Interviewer: The target is a response regulator receiver domain-containing protein from Pseudoxanthomonas indica: MMMTKHEPATQARLLLVEDDAALAEVTTDLLRSFGHAVVHANSVRKALELARSREFDLAVLDVNVDNHLVFPVARKLGIAGVPFMFMSGTPGTAVPSEFRGRPFLFKPYRPRDMLRTLSTLTLKAG

The starting nanobody, numbered sequentially rather than by an antibody scheme, is: EVQLVESGGGLVQPGGSLRLSCAASGYTISDFLMGWYRQAPGKGREFVAAILEDDITNYADSVKGRFTISRDNSKNTVYLQMNSLRAEDTAVYYCAAYDFSDVYKSYWGQGTQVTVSS

A model of the two together, with the target as the first chain:
Amino acid sequence: MMMTKHEPATQARLLLVEDDAALAEVTTDLLRSFGHAVVHANSVRKALELARSREFDLAVLDVNVDNHLVFPVARKLGIAGVPFMFMSGTPGTAVPSEFRGRPFLFKPYRPRDMLRTLSTLTLKAG
Amino acid sequence: EVQLVESGGGLVQPGGSLRLSCAASGYTISDFLMGWYRQAPGKGREFVAAILEDDITNYADSVKGRFTISRDNSKNTVYLQMNSLRAEDTAVYYCAAYDFSDVYKSYWGQGTQVTVSS
């Protein structure tokens, strides 16, 4: 029988990049309620600063943040090996080819779809 | 308008039990994230438990194994069964509901006091 690991509960550190304050609030509360330590950035500039100065286990990135595209943040996270997914309210936004295959969730999203998509990012070794 | 009303708080000795209820009115809670949060004097609000569907739940580490969140959609009510209470569980307990439809909105109750003291 495989032994169960006995580890203290460790909250995954999650970067949320979203400029809509109401959506950011409910999304943060959802993610915190399900085990994430959420750090929120409401602009690409702040998100870049956070990505440079802190380590994250994963990220949720709104494609259009305060009239800027999030792709510089996504690129920095990708170089750091941080898994991430996108959120988008606008169908048809061109995504650079380097990010094709990253999970996408269209807004408005169902909480179960957010949790399910995030679970695909937190793969165990094996 | 959505209202959340907590009840069931009170004074209890260490090791005791309480069951909190959160009755929702003005809206159906069937597809919402519902949760319990608590705030001790001089501290920030902290997460206690969440329920999205009967089998989609989570708990703060400090309460796992002692607290159980549940809901009864026919009564539009969420419960928090609190067992093996400790002094550090003393706080005002708040019920929250989160609407993820086209209008992102959170709703909070007024809170119910739980005091664990010998």

Designer: All structures and binding outcomes here are computed predictions, not measurements.

Interviewer: The binder's Tyr98, in CDR3, rests against target Asp29. Does Y98L reduce affinity?

Designer: Yes, predicted affinity drops, and no reliable pose emerges. Leucine lacks a polar tip, which may suit this acidic neighbour poorly. Tyr98 stays.

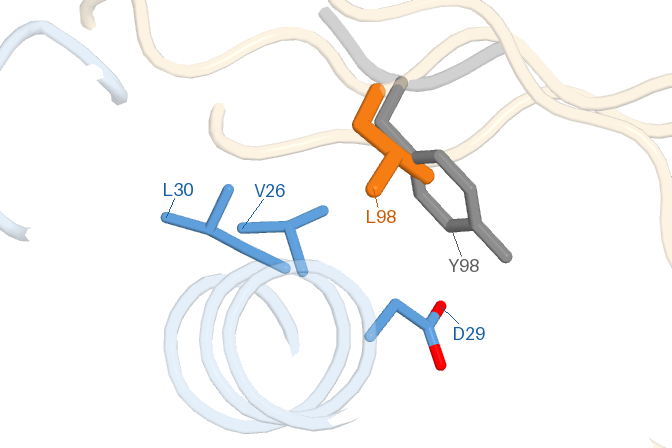
Y98L beside target Val26, Asp29 and Leu30, with the old side chain gray, the new orange and target residues blue. Throughout, dashed lines are the polar contacts of just the one model drawn; some don't hold up in repeat predictions, and the text doesn't count them.

Interviewer: In CDR3, Phe100 touches target Val26, Leu30, Tyr109 and Pro111. True or false: with F100L, the nanobody binds less well.

Designer: False; it is predicted to bind better, and becomes the running best. Leu100 keeps only Pro111, but the pose shifts and the backbone of binder Ser30 hydrogen-bonds to target Arg112. The gain may come from that repositioning.

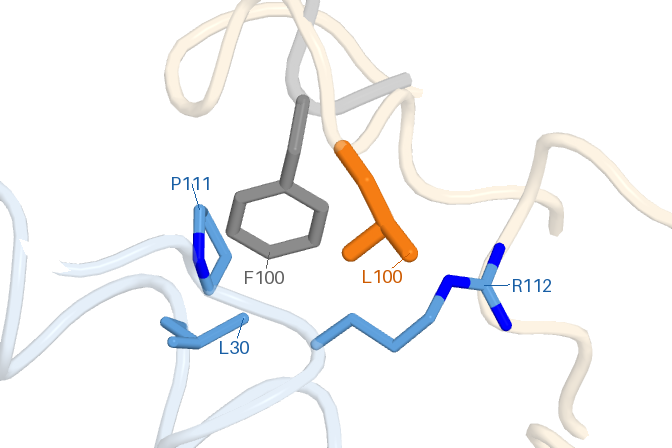
F100L near target Leu30, Pro111 and Arg112, with the old binder overlaid on the new pose.

Interviewer: CDR3's Val103 has no steady target contact. How would binding shift with V103I?

Designer: It would probably not shift, by the prediction. Isoleucine reaches target Val26 and Leu30, apparently adding too little to matter. Val103 stays.

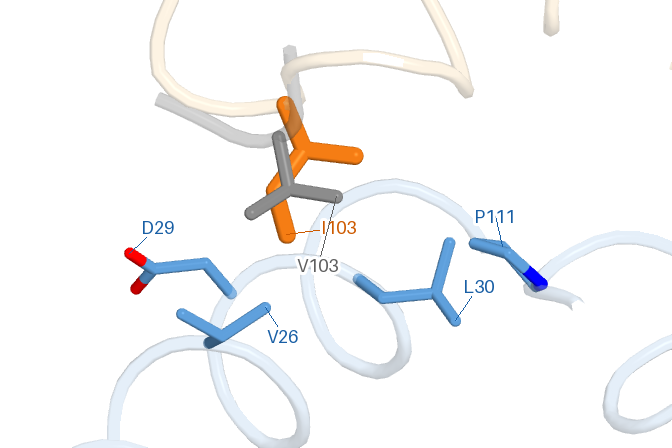
V103I with target Val26, Asp29, Leu30 and Pro111.

Interviewer: In CDR2, Leu52 touches target Arg112 and Leu115, and Glu53 forms salt bridges with target Arg112 and Arg116. Binder Leu100 meets target Pro111. Does L52H/E53Q/L100F reduce affinity?

Designer: Yes, modelled affinity falls sharply, with no dependable pose, so the set is dropped. Losing hydrophobic packing and charge pairing could contribute, but no mutation can be singled out.

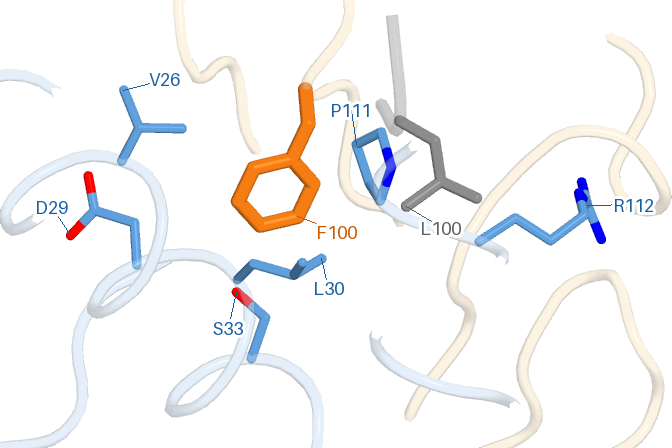
L100F overlaid on the earlier pose, with target Val26, Asp29, Leu30, Ser33, Pro111 and Arg112.

Interviewer: CDR3's Ser106 makes no lasting target contact. True or false: S106Q binds less well than the running best.

Designer: False; it is expected to bind about as well. Glutamine hydrogen-bonds to target Ser33, perhaps merely replacing bonds to water. Ser106 remains.

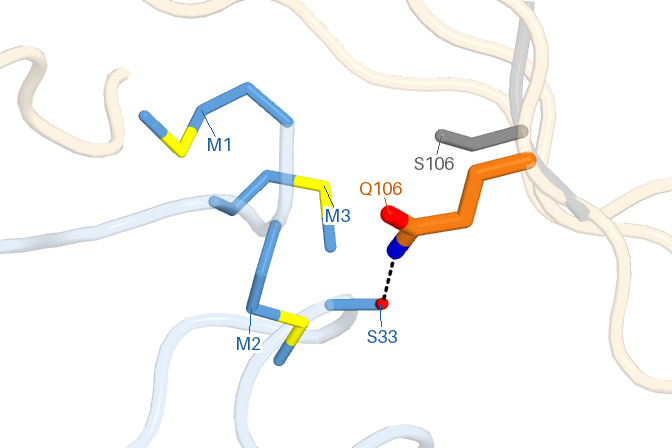
S106Q with target Met1, Met2, Met3 and Ser33.

Interviewer: CDR2's Asn58 lies against target Phe34 and hydrogen-bonds to its backbone. How would binding shift with N58K?

Designer: Predicted binding would hardly move. Lysine loses the hydrogen bond but touches target Phe34, Gly35 and His36, which may compensate. Asn58 stays.

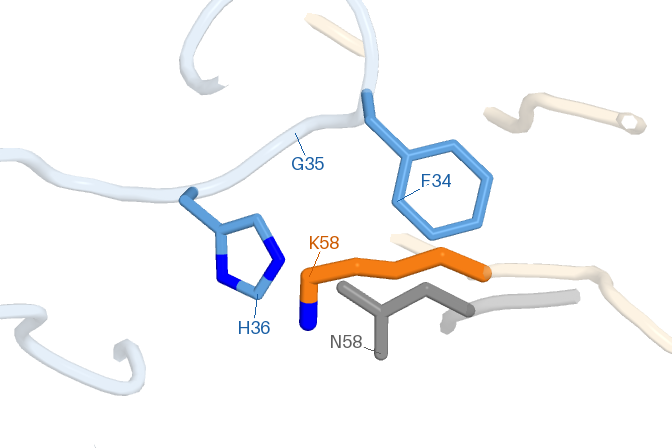
N58K with target Phe34, Gly35 and His36.

Interviewer: Binder Glu53 pairs with target Arg112 and Arg116. Does E53G reduce affinity?

Designer: No, computed affinity seems steady. Glycine makes no stable contact, but binder Asp55 now pairs with target Arg116, possibly covering the loss. Glu53 is retained.

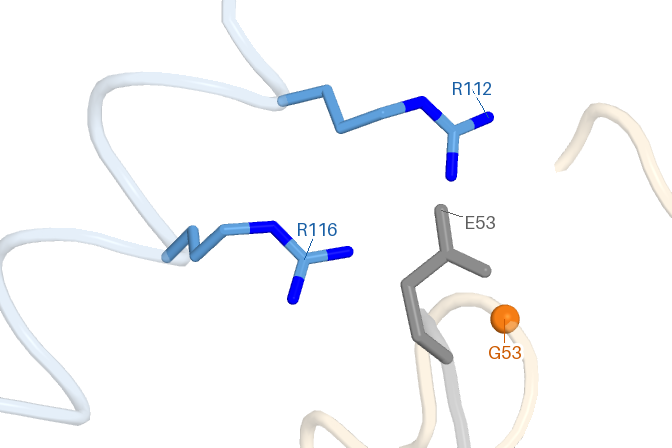
E53G with target Arg112 and Arg116.

Interviewer: CDR3's Tyr104 leans on target Val26. True or false: Y104T weakens binding.

Designer: False; predicted binding is about the same. Threonine only grazes target Asp29, suggesting the ring contributes little here. The running best is unchanged.

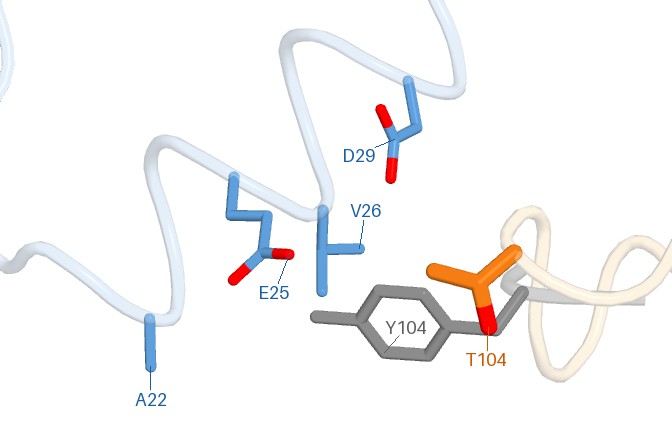
Y104T with target Ala22, Glu25, Val26 and Asp29.

Interviewer: Binder Leu100 touches target Pro111, binder Tyr104 touches target Val26, and binder Val103 has no steady partner. How would binding shift with L100W/V103I/Y104R?

Designer: It is predicted to strengthen, and all three carry forward. In a shifted pose, Trp100 meets target Pro111, Arg112 and Leu115, Ile103 meets target Asp29 and Leu30, and Arg104 forms salt bridges with target Glu25 and Asp29. Broader packing and complementary charge plausibly share the credit, though V103I alone changes little.

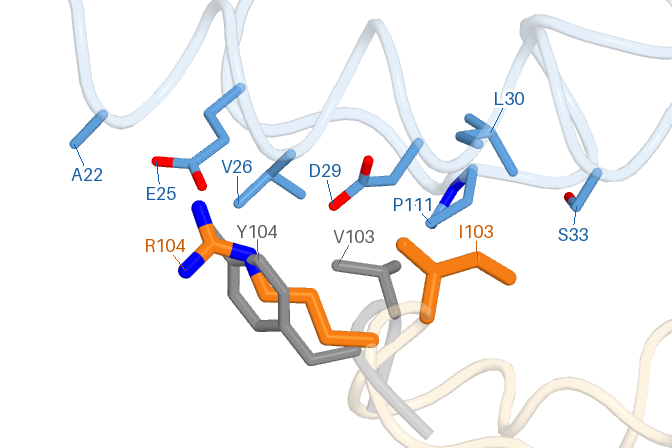
Y104R and V103I with target Ala22, Glu25, Val26, Asp29, Leu30, Ser33 and Pro111.

Interviewer: CDR2's Ala50 and Asn58 both contact target Phe34, while binder Arg104 holds those salt bridges. Does A50W/N58H/R104Y reduce affinity?

Designer: Yes, predicted affinity falls steeply, and the binder cannot be placed with confidence. Tryptophan might crowd target Phe34, and tyrosine removes a positive charge, but their effects are entangled. None is kept.

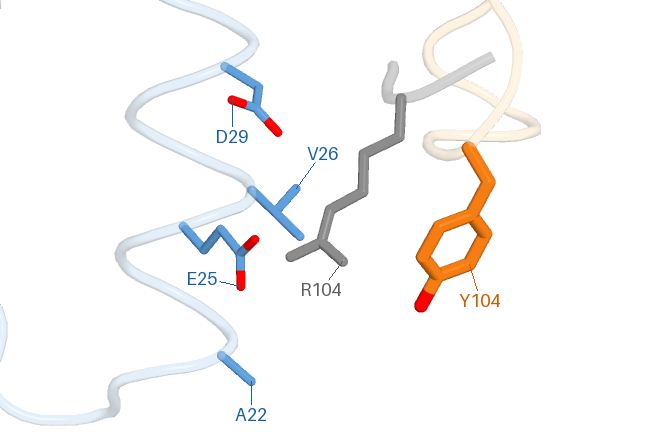
R104Y overlaid on the earlier pose, with target Ala22, Glu25, Val26 and Asp29.

Interviewer: Take binder Arg104 alone, paired with target Glu25 and Asp29. True or false: with R104G, the nanobody binds less well.

Designer: True, far less well in the prediction, with no convincing pose. Threonine is tolerated in the earlier design, so this pose may depend more on the charge, or glycine may loosen the loop. Arg104 stays.

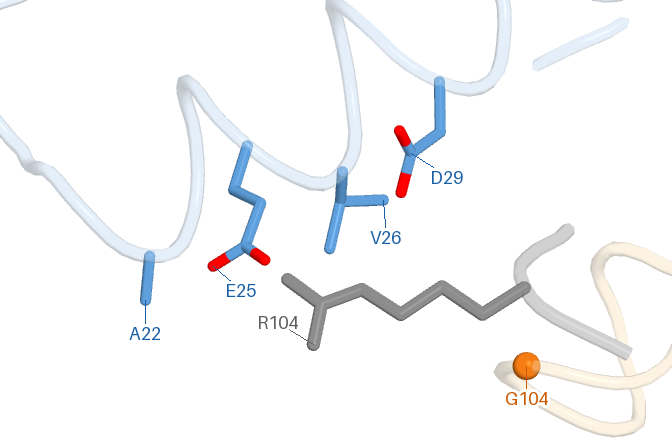
R104G overlaid on the earlier pose, with target Ala22, Glu25, Val26 and Asp29.

Interviewer: CDR2's Asp55 has no steady contact, and binder Tyr98 now touches target Ser33. How would binding shift with D55G/Y98K?

Designer: Modelled binding strengthens, making this the running best. Gly55 has no steady partner either, while Lys98 pairs with target Asp29 and lies along Leu30 and Ser33. Binder Ile103 gains target Val26 and Pro111, and binder Arg104 loses its salt bridges. Lysine's long stem and charged tip seem to suit this helix, although the two mutations aren't separated.

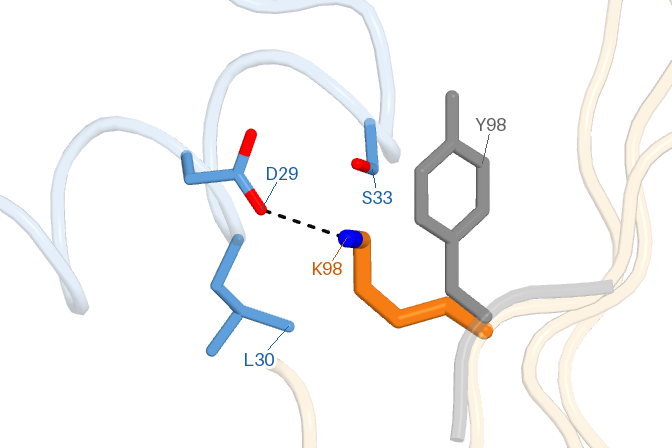
Y98K with target Asp29, Leu30 and Ser33.

Interviewer: CDR1's Leu33 touches target Ser33 and Phe34. In CDR2, Asp54 pairs with target Arg116, and Asn58 bonds to target Phe34's backbone. Does L33G/D54S/N58D reduce affinity?

Designer: Yes, computed affinity drops greatly, leaving no trustworthy pose. Lost packing, a lost salt bridge and altered hydrogen bonding could each contribute. The set is discarded.

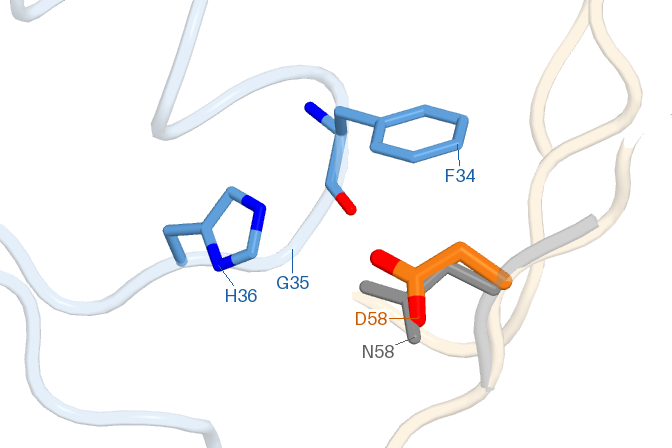
N58D overlaid on the earlier pose, with target Phe34, Gly35 and His36.

Interviewer: CDR2's Ile56 sits against target Arg116. True or false: I56E binds less well than the running best.

Designer: True, predicted binding is weaker. Glutamate only brushes target Phe34, Arg116 and Ser119. Binder Lys98 loses its salt bridge, though binder Arg104 regains one with target Glu25. Nonpolar contact may suit this spot better than charge, so Ile56 stays.

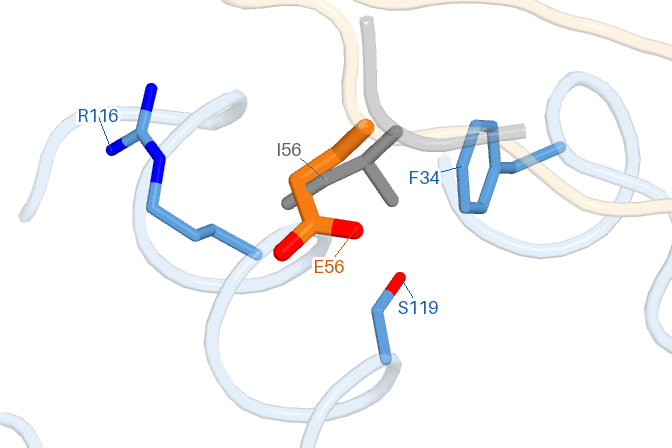
I56E with target Phe34, Arg116 and Ser119.

Interviewer: Binder Asn58 still hydrogen-bonds to target Phe34. How would binding shift with N58P?

Designer: It is expected to weaken greatly, and the pose becomes uncertain. Lysine loses that bond without penalty in an earlier design, so proline probably distorts the binder's backbone. Asn58 remains.

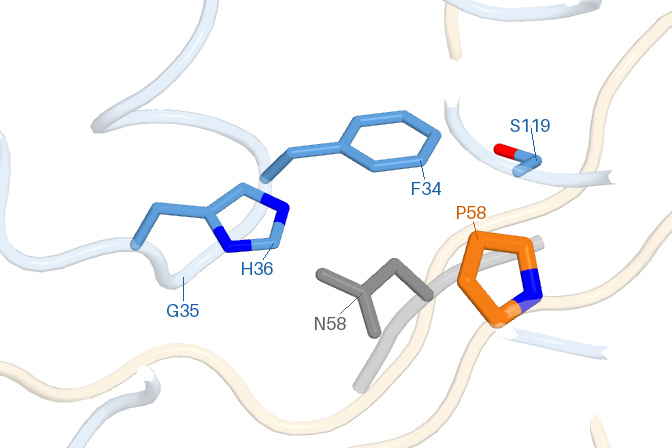
N58P overlaid on the earlier pose, with target Phe34, Gly35, His36 and Ser119.

Interviewer: Return to binder Ile56, against target Arg116. Does I56V reduce affinity?

Designer: No, predicted affinity seems steady. Valine just skims target Phe34 and Ser119, suggesting that a smaller nonpolar residue suffices. The running best keeps Ile56.

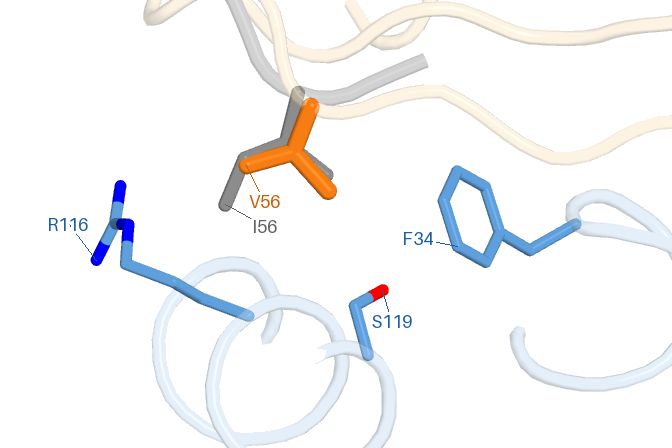
I56V with target Phe34, Arg116 and Ser119.

Interviewer: In CDR2, Ile56 touches target Arg116, Thr57 grazes target Phe34, and Asn58 bonds to that residue's backbone. True or false: I56L/T57D/N58S weakens binding.

Designer: True; modelled binding is far weaker, without a settled pose. Changing three neighbours may disturb the fit around target Phe34, but there are no contacts to show which matters. None carries forward.

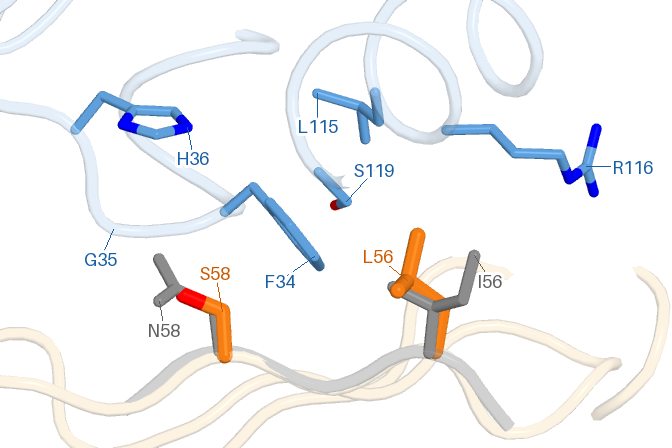
I56L and N58S overlaid on the earlier pose, with target Phe34, Gly35, His36, Leu115, Arg116 and Ser119.

Interviewer: Which design is best overall?

Designer: The one carrying D55G/Y98K/F100W/V103I/Y104R. It is predicted to bind far better than the start, with moderate confidence in its interface: EVQLVESGGGLVQPGGSLRLSCAASGYTISDFLMGWYRQAPGKGREFVAAILEDGITNYADSVKGRFTISRDNSKNTVYLQMNSLRAEDTAVYYCAAKDWSDIRKSYWGQGTQVTVSS

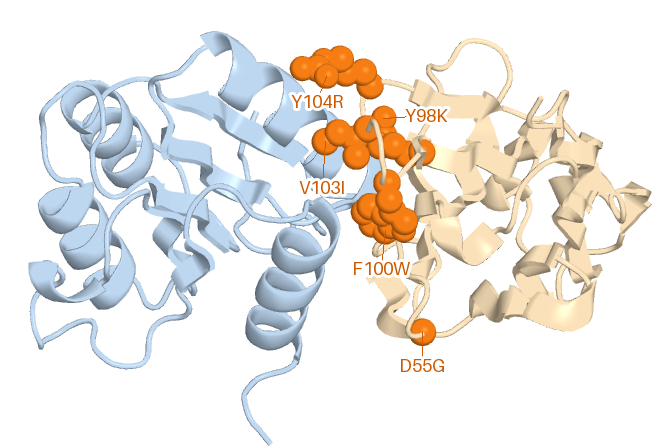
The final complex, with the target pale blue, the binder pale orange and side chains that differ from the start as orange spheres.

Interviewer: What does this target want from a binder?

Designer: The predictions favor surrounding target Phe34 with the binder's nonpolar Leu33, Phe47, Ala50 and Leu52, while binder Tyr37 and Asn58 hydrogen-bond to the target backbone at Ser33 and Phe34. Acidic CDR2 residues, Glu53 and Asp54, face target Arg112 and Arg116, though Glu53 appears dispensable in an earlier design where another acid steps in.

In CDR3, they favor a combination: Trp100 against target Pro111, Arg112 and Leu115, Ile103 against target Val26, Leu30 and Pro111, and positive Lys98 and Arg104 near the helix bearing target Asp29.

They argue against leucine at binder position 98, glycine at 104, glutamate at 56 and proline at 58, and every combined change that replaces a binder residue packed against target Phe34 fares much worse. An extra contact alone often leaves predicted binding where it is.